Shaping a minibinder for 15-hydroxyprostaglandin dehydrogenase

The starting design is a helical minibinder of 91 residues. It sits against a stretch of loop and helix on its target, the NAD(+)-dependent 15-hydroxyprostaglandin dehydrogenase from Ditrysia. Every structure and outcome here is computed, so each is a plausible estimate and none is a measurement.

Target sequence: MAEVLTDKVIVITGAAEGIGYAIADSFLEKNPKAVIILDINEKLGAESAQTLNSKYGGKKAVYIKCDVTTDLEAVSKEIFDRYKTVDVLVNNAGITDEKLVRKTVALNVTAVLEWTFKFWEHMRKDKGGNGGTIINVSSICGYRRDQFLPVYKATKHAVMGFTRTIGHTFNYDLTGVRVVALCPGFTKTSLASKDRITVDPAIIRHYINYMKNTCPWQNPDSVGKAAAEVYEKGASGTAWEIEGGKPIVEVP

Starting binder sequence: LKKYSVDVDDLDYDNDEEVEATVKEALKQMRELVEILKKGGKKVLKEASDQFEDLIVYMIFMFQFNEVGLKYADEYKAIEKDYREVIKALQ

Here is the predicted structure of the unmutated complex.
């Protein structure tokens, strides 16, 4: 049986723009109960929730200001108090910044792990929850090798290892909490990343050439649709690639 | 249709003035391509949209490597919105 998003309470980090917004948009199309948009950018987050509510009607998109690295306890308490049950968490917030190693690890790894455990404990059936699904947004950089973005790749590999372990069939059977990865390729966002990518000057030209001439770029709406499809059919502990707008493929 | 592009390969990404000038030129070209699409319709759709999509990627690079261009984010967003509306109308 395919899983359904109808009547579900959904939390998405980094959802004011880009991939996170596209996931929110695609999930709202499936008539959920609520989509909670978490983002540090208050103006953009509020505008994005308003735009989505205008598009789909009602007030199902709800913005909460959130820095995932500092606000987990306060924000999760607010969400659990208001909604009681959370059915889906999408860990999408992250950065690409090769100069800011600690910040990159804090956002892309530590926050993902801590947010996963907080919501996983709330969802677990064996501790009184209703089950649920956690989607961790990794990347094709979570399993591919090349000469670029070593910090970013390290963090996305960590998310893959974590997801495959916590989502393992044994853990799913025990808890009723499905954990899967979504692995986008390079994606054209409506706003450029505010994070500065800094790579070795000797490598920058090669990186640009690779991105211009080799990478199959895609629009964010392809990633949003892929997230909904992964929710509908992805088995716990699996990872799913969405690259170049092509149909999703399970990562071995 | 003439070639629209900016040189992102040899750009000095630590030079704010050079990056800003290149961002402004790319935005100018993107706006011109939208007007070409509006006037030429389906006849120019593939060639003009392919070049616009390339410029989107170049804008992403410039924003990622130097934040000085982000002062133009609202203009970029407006141009991209116009483009997406035109493309939708031509399909």
């Amino acid at each position: 049986m395919a899983e359904v998003l109808t009547d579900k309470v959904i939390v998405i980090t980094g959802a004011a723009e880009g991939i996170g917004y596209a996931i929110a948009d695609s999930f709202l199309e499936k008539n959920p109960k609520a989509v909670i948009i978490l983002d540090i950018n208050e103006k953009l987050g509020a505008e994005s929730a308003q735009t989505l509510n205008s598009k789909y009607g009602g007030k199902k998109a709800v913005y909460i200001k959130c820095d995932v690295t500092t606000d987990l306890e306060a924000v999760s308490k607010e969400i659990f108090d208001r909604y009681k049950t959370v059915d889906v968490l999408v860990n999408n917030a992250g950065i690409t910044d090769e100069k800011l190693v600690r910040k990159t690890v804090a956002l892309n790894v530590t926050a993902v792990l801590e947010w996963t455990f907080k919501f996983w404990e709330h969802m677990r059936k064996d501790k009184g929850g209703n089950g649920g699904t956690i989607i961790n947004v990794s990347s094709i950089c979570g399993y591919r090798r090349d000469q670029f973005l070593p910090v970013y790749k390290a963090t996305k590999h960590a998310v893959m290892g974590f997801t495959r372990t916590i989502g393992h069939t044994f853990n799913y059977d025990l808890t009723g909490v499905r954990v899967v990865a979504l692995c986008p390729g390079f994606t054209k966002t409506s706003l450029a990343s505010k994070d500065r990518i800094t790579v070795d000057p000797a490598i920058i030209r090669h990186y640009i050439n690779y991105m211009k001439n080799t990478c199959p770029w895609q629009n964010p709406d392809s990633v949003g649709k892929a997230a909904a499809e992964v929710y509908e059919k992805g088995a716990s502990g699996t990872a799913w690639e969405i690259e170049g707008g092509k149909p999703i493929v399970e990562v071995p | 249709l003439k070639k629209y592009s900016v040189d992102v390969d040899d750009l000095d990404y630590d030079n704010d003035e050079e990056v800003e000038a290149t961002v402004k030129e790319a935005l100018k070209q993107m706006r011109e391509l939208v007007e070409i699409l509006k006037k030429g319709g389906k006849k120019v759709l593939k060639e003009a949209s392919d070049q616009f999509e390339d410029l989107i990627v170049y804008m992403i690079f410039m924003f990622q490597f130097n934040e000085v261009g982000l002062k133009y984010a609202d203009e970029y967003k407006a141009i991209e919105k116009d483009y997406r509306e035109v493309i939708k109308a031509l399909q």

The binder's second helix runs along the site, from target Lys188 and Trp217 to target Ile197 and Tyr207. A binder loop reaches the target helix bearing Arg205, Ile208 and Lys212, while the binder's third helix meets target Leu191, Lys194 and Asn219. All mutations are in the binder, and each mutant is compared with its parent, the best design up to that point.

1. Binder Val57, in the second helix, rests against target Trp217. What does the longer side chain of V57L do? Prediction: The mutant comes out level with the parent, which is kept. Leucine meets the same tryptophan, so its extra carbon seems to be tolerated without adding anything useful.

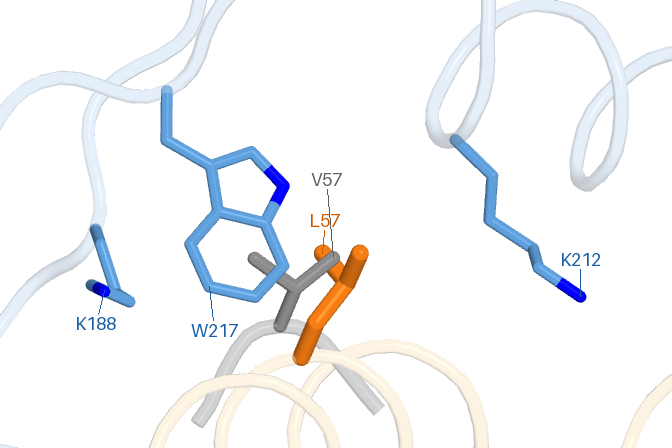
V57L near target Lys188, Lys212 and Trp217, with the old side chain gray, the new one orange and target residues blue. Throughout, dashed lines are the polar contacts of just the one model drawn; the text follows the consensus of the predictions, so the two can differ.

2. What if V57I, at that same Trp217 contact, is paired with R84K, which replaces a third-helix arginine hydrogen-bonded to target Asn219? Prediction: Modelled binding is essentially unchanged, and the parent stays. Ile57 touches target Lys188 as well as Trp217, but binder Ile56 loses Lys188, and Lys84 finds no lasting partner. The changes may each be minor, or they may cancel.

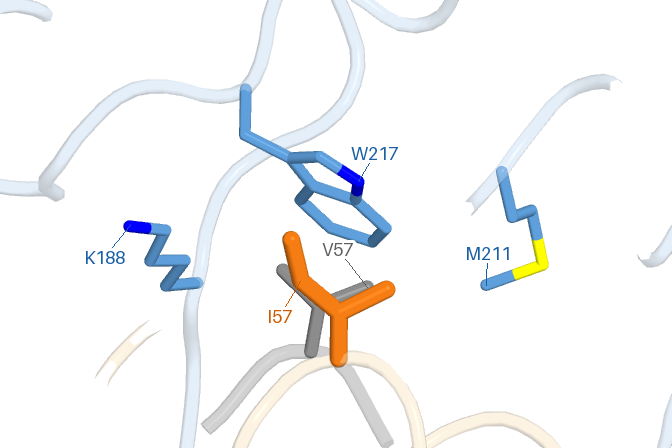
V57I beside target Lys188, Met211 and Trp217.

3. Val8, in the binder loop, only grazes target Ile208 and Lys212. How does V8I fare? Prediction: It comes out neither ahead nor behind and is not kept. Isoleucine settles more fully against both residues, which suggests that closer packing at this spot is worth little.

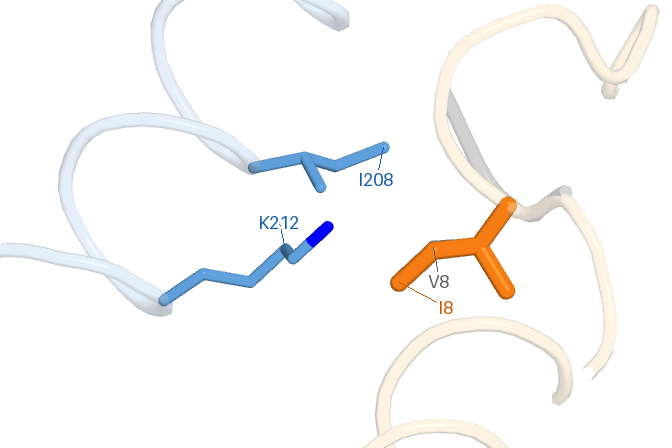
V8I with target Ile208 and Lys212.

4. In the second helix, binder Ile56 leans on target Lys188, and Phe61 lies against target Ile208, Met211 and Lys212. What follows when I56E and F61E put acids near these lysines? Prediction: The pair is predicted to destabilize the complex and is dropped. The mutant cannot be placed reliably on the target, so its contacts are unknown. Burying charge where nonpolar surfaces met is a likely cost, though neither mutation can be singled out.

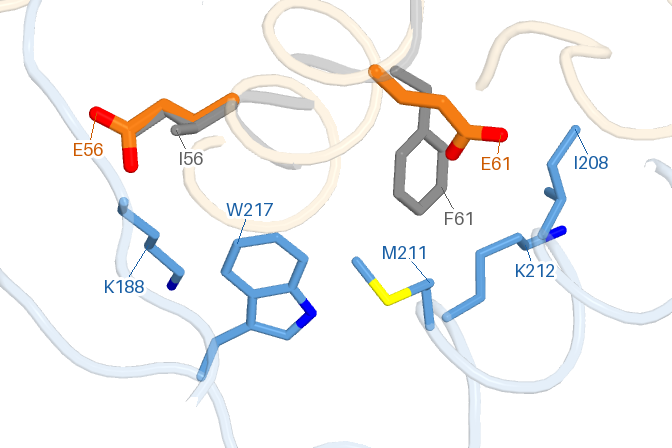
F61E and I56E laid onto the parent's pose, with target Lys188, Ile208, Met211, Lys212 and Trp217.

5. What about F61I alone, which offers target Ile208, Met211 and Lys212 a branched aliphatic side chain in place of the ring? Prediction: This mutation is predicted to improve binding, and the mutant becomes the parent. Ile61 keeps the same partners. Nearby, binder Asp9 now nestles against Lys212, while binder Tyr13 leaves target Ile204. A more compact hydrophobic residue may fit this helix face better, although the contacts alone do not establish why.

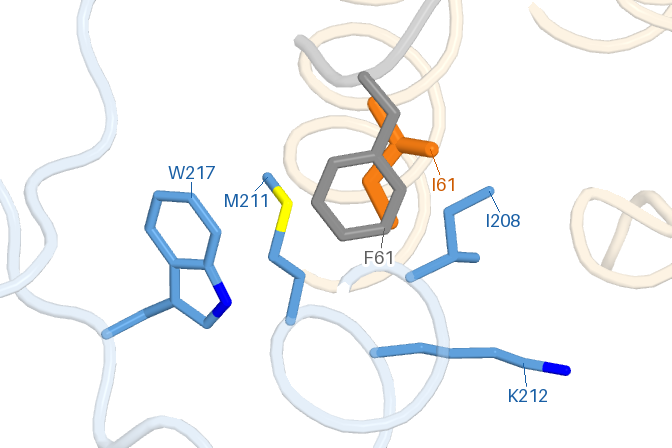
F61I among target Ile208, Met211, Lys212 and Trp217.

6. Binder Tyr58, in the second helix, lies along target Lys212. Does exchanging its ring for a neutral amide, Y58Q, matter? Prediction: The computed stability of the complex hardly moves, so tyrosine stays. Gln58 has no persistent contact with the target, while binder Glu67 picks up target Arg196. Either the ring contributes little or the new contact offsets its loss.

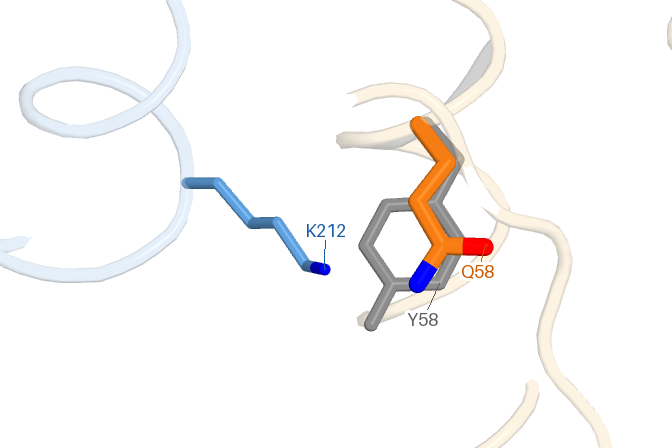
Y58Q next to target Lys212.

7. Binder Glu53, also in the second helix, forms a salt bridge with target Lys188. What is the effect of E53Y? Prediction: The mutant comes out behind in the prediction and is set aside. Tyrosine lies against Lys188 and Trp217 but cannot pair charges with the lysine. Binder Ile56 also loses Lys188, and binder Arg84 loses its hydrogen bond to target Asn219. The added aromatic surface apparently does not repay these losses.

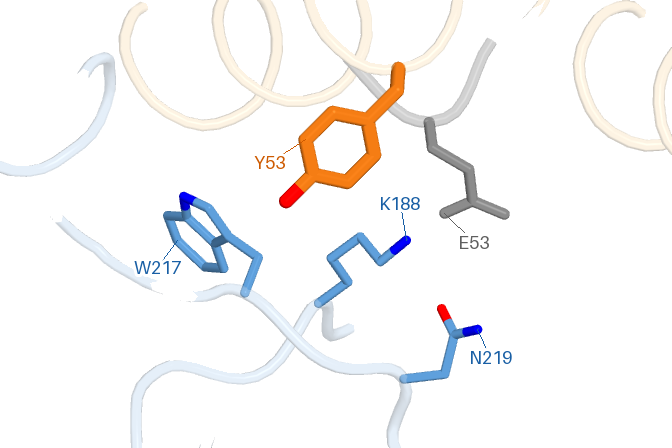
E53Y with target Lys188, Trp217 and Asn219.

8. In the parent, loop residue Tyr13 touches target Ile208. What happens when Y13F removes its hydroxyl? Prediction: Binding is expected to stay about the same, and the parent is retained. Phe13 contacts both Ile208 and target Arg205, and the backbone of binder Val8 gains a hydrogen bond to that arginine. The hydroxyl appears dispensable.

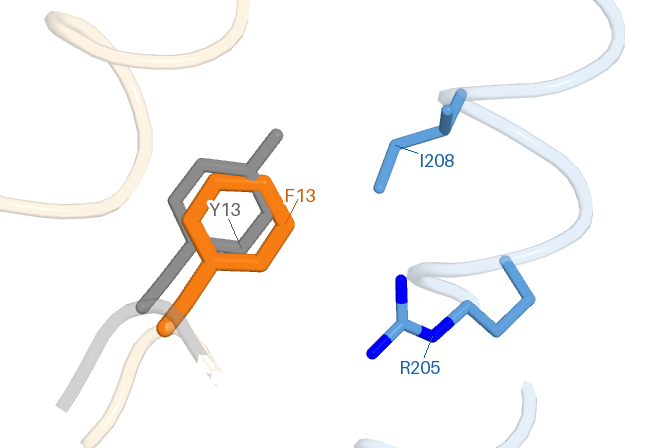
Y13F beside target Arg205 and Ile208.

9. Asp9, in the binder loop, sits against target Lys212 and forms a salt bridge with it. How does the nonpolar replacement D9V compare? Prediction: It is predicted to stabilize the complex and is carried forward with F61I. Val9 gives up the bridge but fits against target Asn209 and Lys212, and binder Phe65 gains target Met211. An exposed salt bridge competes with water and can be worth little, so covering the lysine's hydrocarbon stem may serve better here.

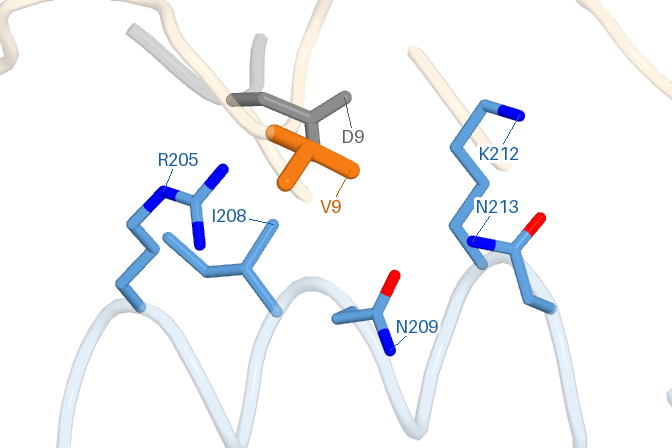
D9V near target Arg205, Ile208, Asn209, Lys212 and Asn213.

10. Binder Val57 now touches both Lys188 and Trp217 of the target. What does V57G do? Prediction: The mutant falls far behind in the prediction, and valine stays. Glycine makes no lasting target contact, and binder Phe65 loses Met211. Since leucine and isoleucine are tolerated in earlier mutants, the position probably needs nonpolar bulk. Glycine's flexibility may also weaken the helix.

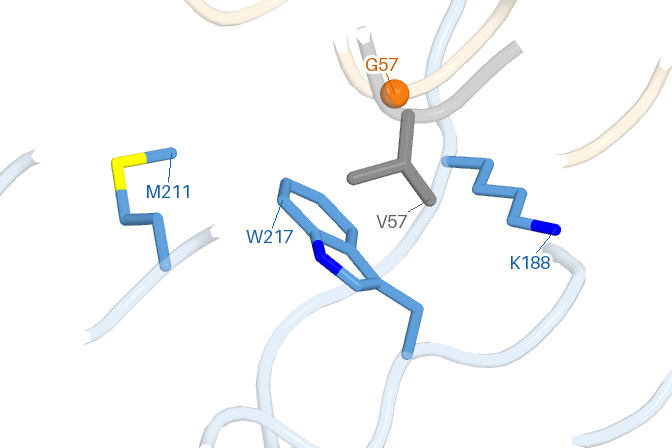
V57G with target Lys188, Met211 and Trp217.

11. Along the second helix, binder Tyr58 meets target Lys212 and Phe63 meets target Leu191. What comes of combining Y58D and F63S? Prediction: Together they are predicted to improve binding, and both enter the parent. Asp58 forms a salt bridge with Lys212, and Ser63 still touches Leu191. Binder Leu70 also reaches Leu191, and the backbone of binder Val9 hydrogen-bonds to target Arg205. Aspartate supplies a charge that tyrosine and glutamine lack, while serine may let the target loop settle closer, but the credit cannot be divided.

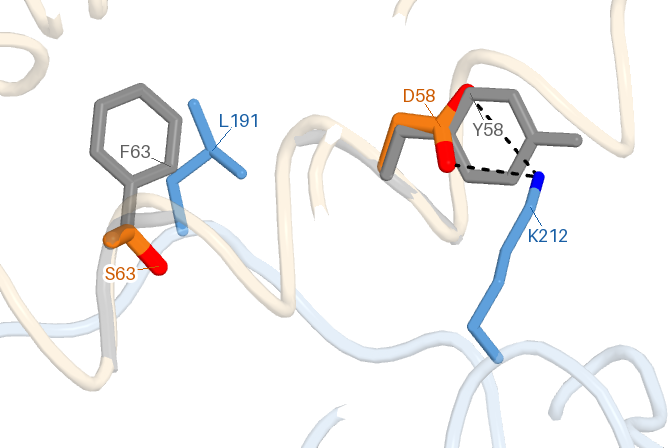
F63S and Y58D with target Leu191 and Lys212.

12. Binder Glu53 still pairs with target Lys188. How does an aliphatic side chain, E53L, do there? Prediction: Leucine is predicted to impair binding and is not adopted. It only brushes Lys188, and binder Val9 loses its backbone bond to Arg205. Binder Ser63 gains hydrogen bonds to the target backbone at Ala192 and Lys194, evidently without compensating. With tyrosine also behind, the missing negative charge is the likely common cause.

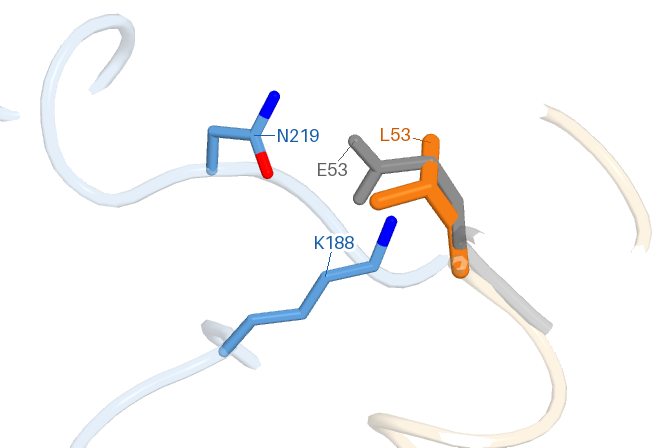
E53L near target Lys188 and Asn219.

13. Binder Asp10, in the loop, makes a salt bridge with target Arg205, whereas Ala21, in the first helix, has no regular target partner. What do D10E and A21K do together? Prediction: The mutant ties with the parent, and neither mutation is kept. Glu10 holds Arg205 through a backbone hydrogen bond in place of the bridge, and Lys21 remains unengaged. This particular bridge seems replaceable.

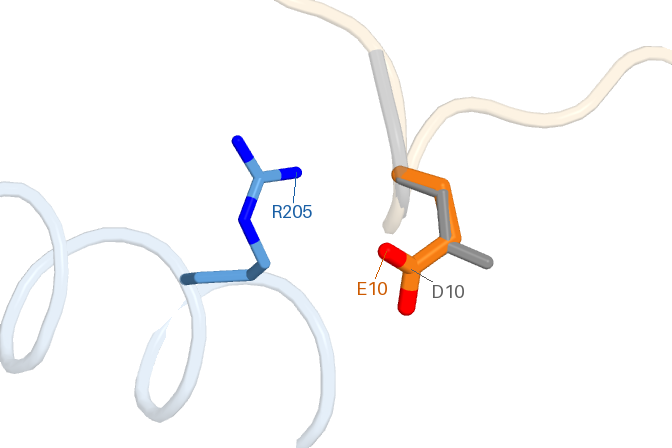
D10E beside target Arg205.

14. Binder Ser63 rests on target Leu191. What if S63H places an imidazole ring there? Prediction: The mutation is predicted to destabilize the complex, so serine remains. Histidine keeps Leu191 and adds a hydrogen bond to the backbone of target Ser193. However, binder Leu70 loses Leu191 and binder Val9 loses its bond to Arg205. Both contacts are also absent in the earlier parent with Phe63, hinting that a ring here disturbs how the binder sits.

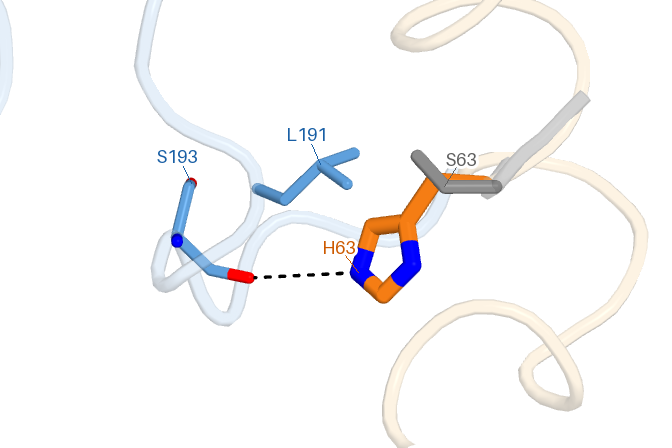
S63H with target Leu191 and Ser193.

15. Binder Ile60, in the second helix, presses against target Trp217 and Lys188, the salt-bridge partner of Glu53. How does I60V fare together with E53L? Prediction: This mutant is predicted to impair binding severely and is discarded. Leu53 again scarcely reaches Lys188, and Val60 retains only Trp217. Binder Phe65 loses target Ile197, although Leu70 gains target Ala192. The drop is larger than for E53L alone, so shortening Ile60 probably adds a cost, at least once the salt bridge is gone.

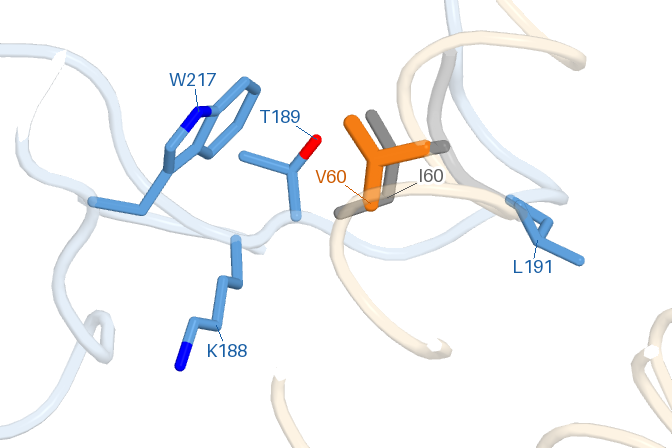
I60V among target Lys188, Thr189, Leu191 and Trp217.

16. Binder Asp10 pairs with target Arg205, and Leu70, in the third helix, touches target Leu191. What results from the aromatic replacements D10Y and L70W? Prediction: The mutant comes out behind, and the parent stands. Tyr10 lies against Arg205 without a salt bridge, and Trp70 contacts target Lys194 instead of Leu191. Losing the polar link, the leucine pairing or both could be responsible.

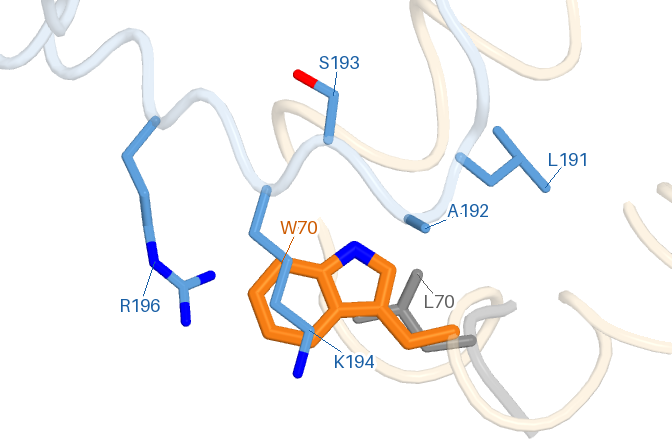
L70W near target Leu191, Ala192, Ser193, Lys194 and Arg196.

The best design overall is mutant 11, which carries D9V, Y58D, F61I and F63S. It comes out far ahead of the starting design in the prediction, and its interface is modelled with confidence.

Final binder sequence: LKKYSVDVVDLDYDNDEEVEATVKEALKQMRELVEILKKGGKKVLKEASDQFEDLIVDMIIMSQFNEVGLKYADEYKAIEKDYREVIKALQ

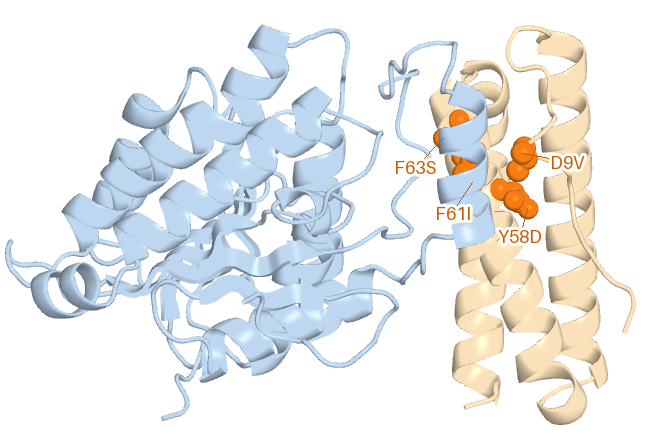
The whole final complex, with the target pale blue, the binder pale orange and the side chains that differ from the start as orange spheres.

The predictions favor a binder whose second helix carries the interface, combining nonpolar packing with acids placed beside the target's lysines. Around target Lys188 and Trp217, that means glutamate at binder position 53, an aliphatic residue such as valine at 57, and probably isoleucine at 60. Around target Met211 and Lys212, they favor isoleucine over phenylalanine at binder position 61 and valine over aspartate at 9. Aspartate at 58, facing Lys212, is favored together with a small serine at 63, facing Leu191. Binder Phe65 covers a broad nonpolar patch that includes target Ile197 and Tyr207, though no mutant tests it.

The predictions argue against glycine at binder position 57, leucine or tyrosine at 53, and histidine at 63. They also disfavor glutamates placed together at 56 and 61, and aromatic residues placed together at 10 and 70. Conservative changes at loop positions 8 and 13 make little computed difference, even when they add contacts, so a new contact is best judged by how the whole modelled interface responds.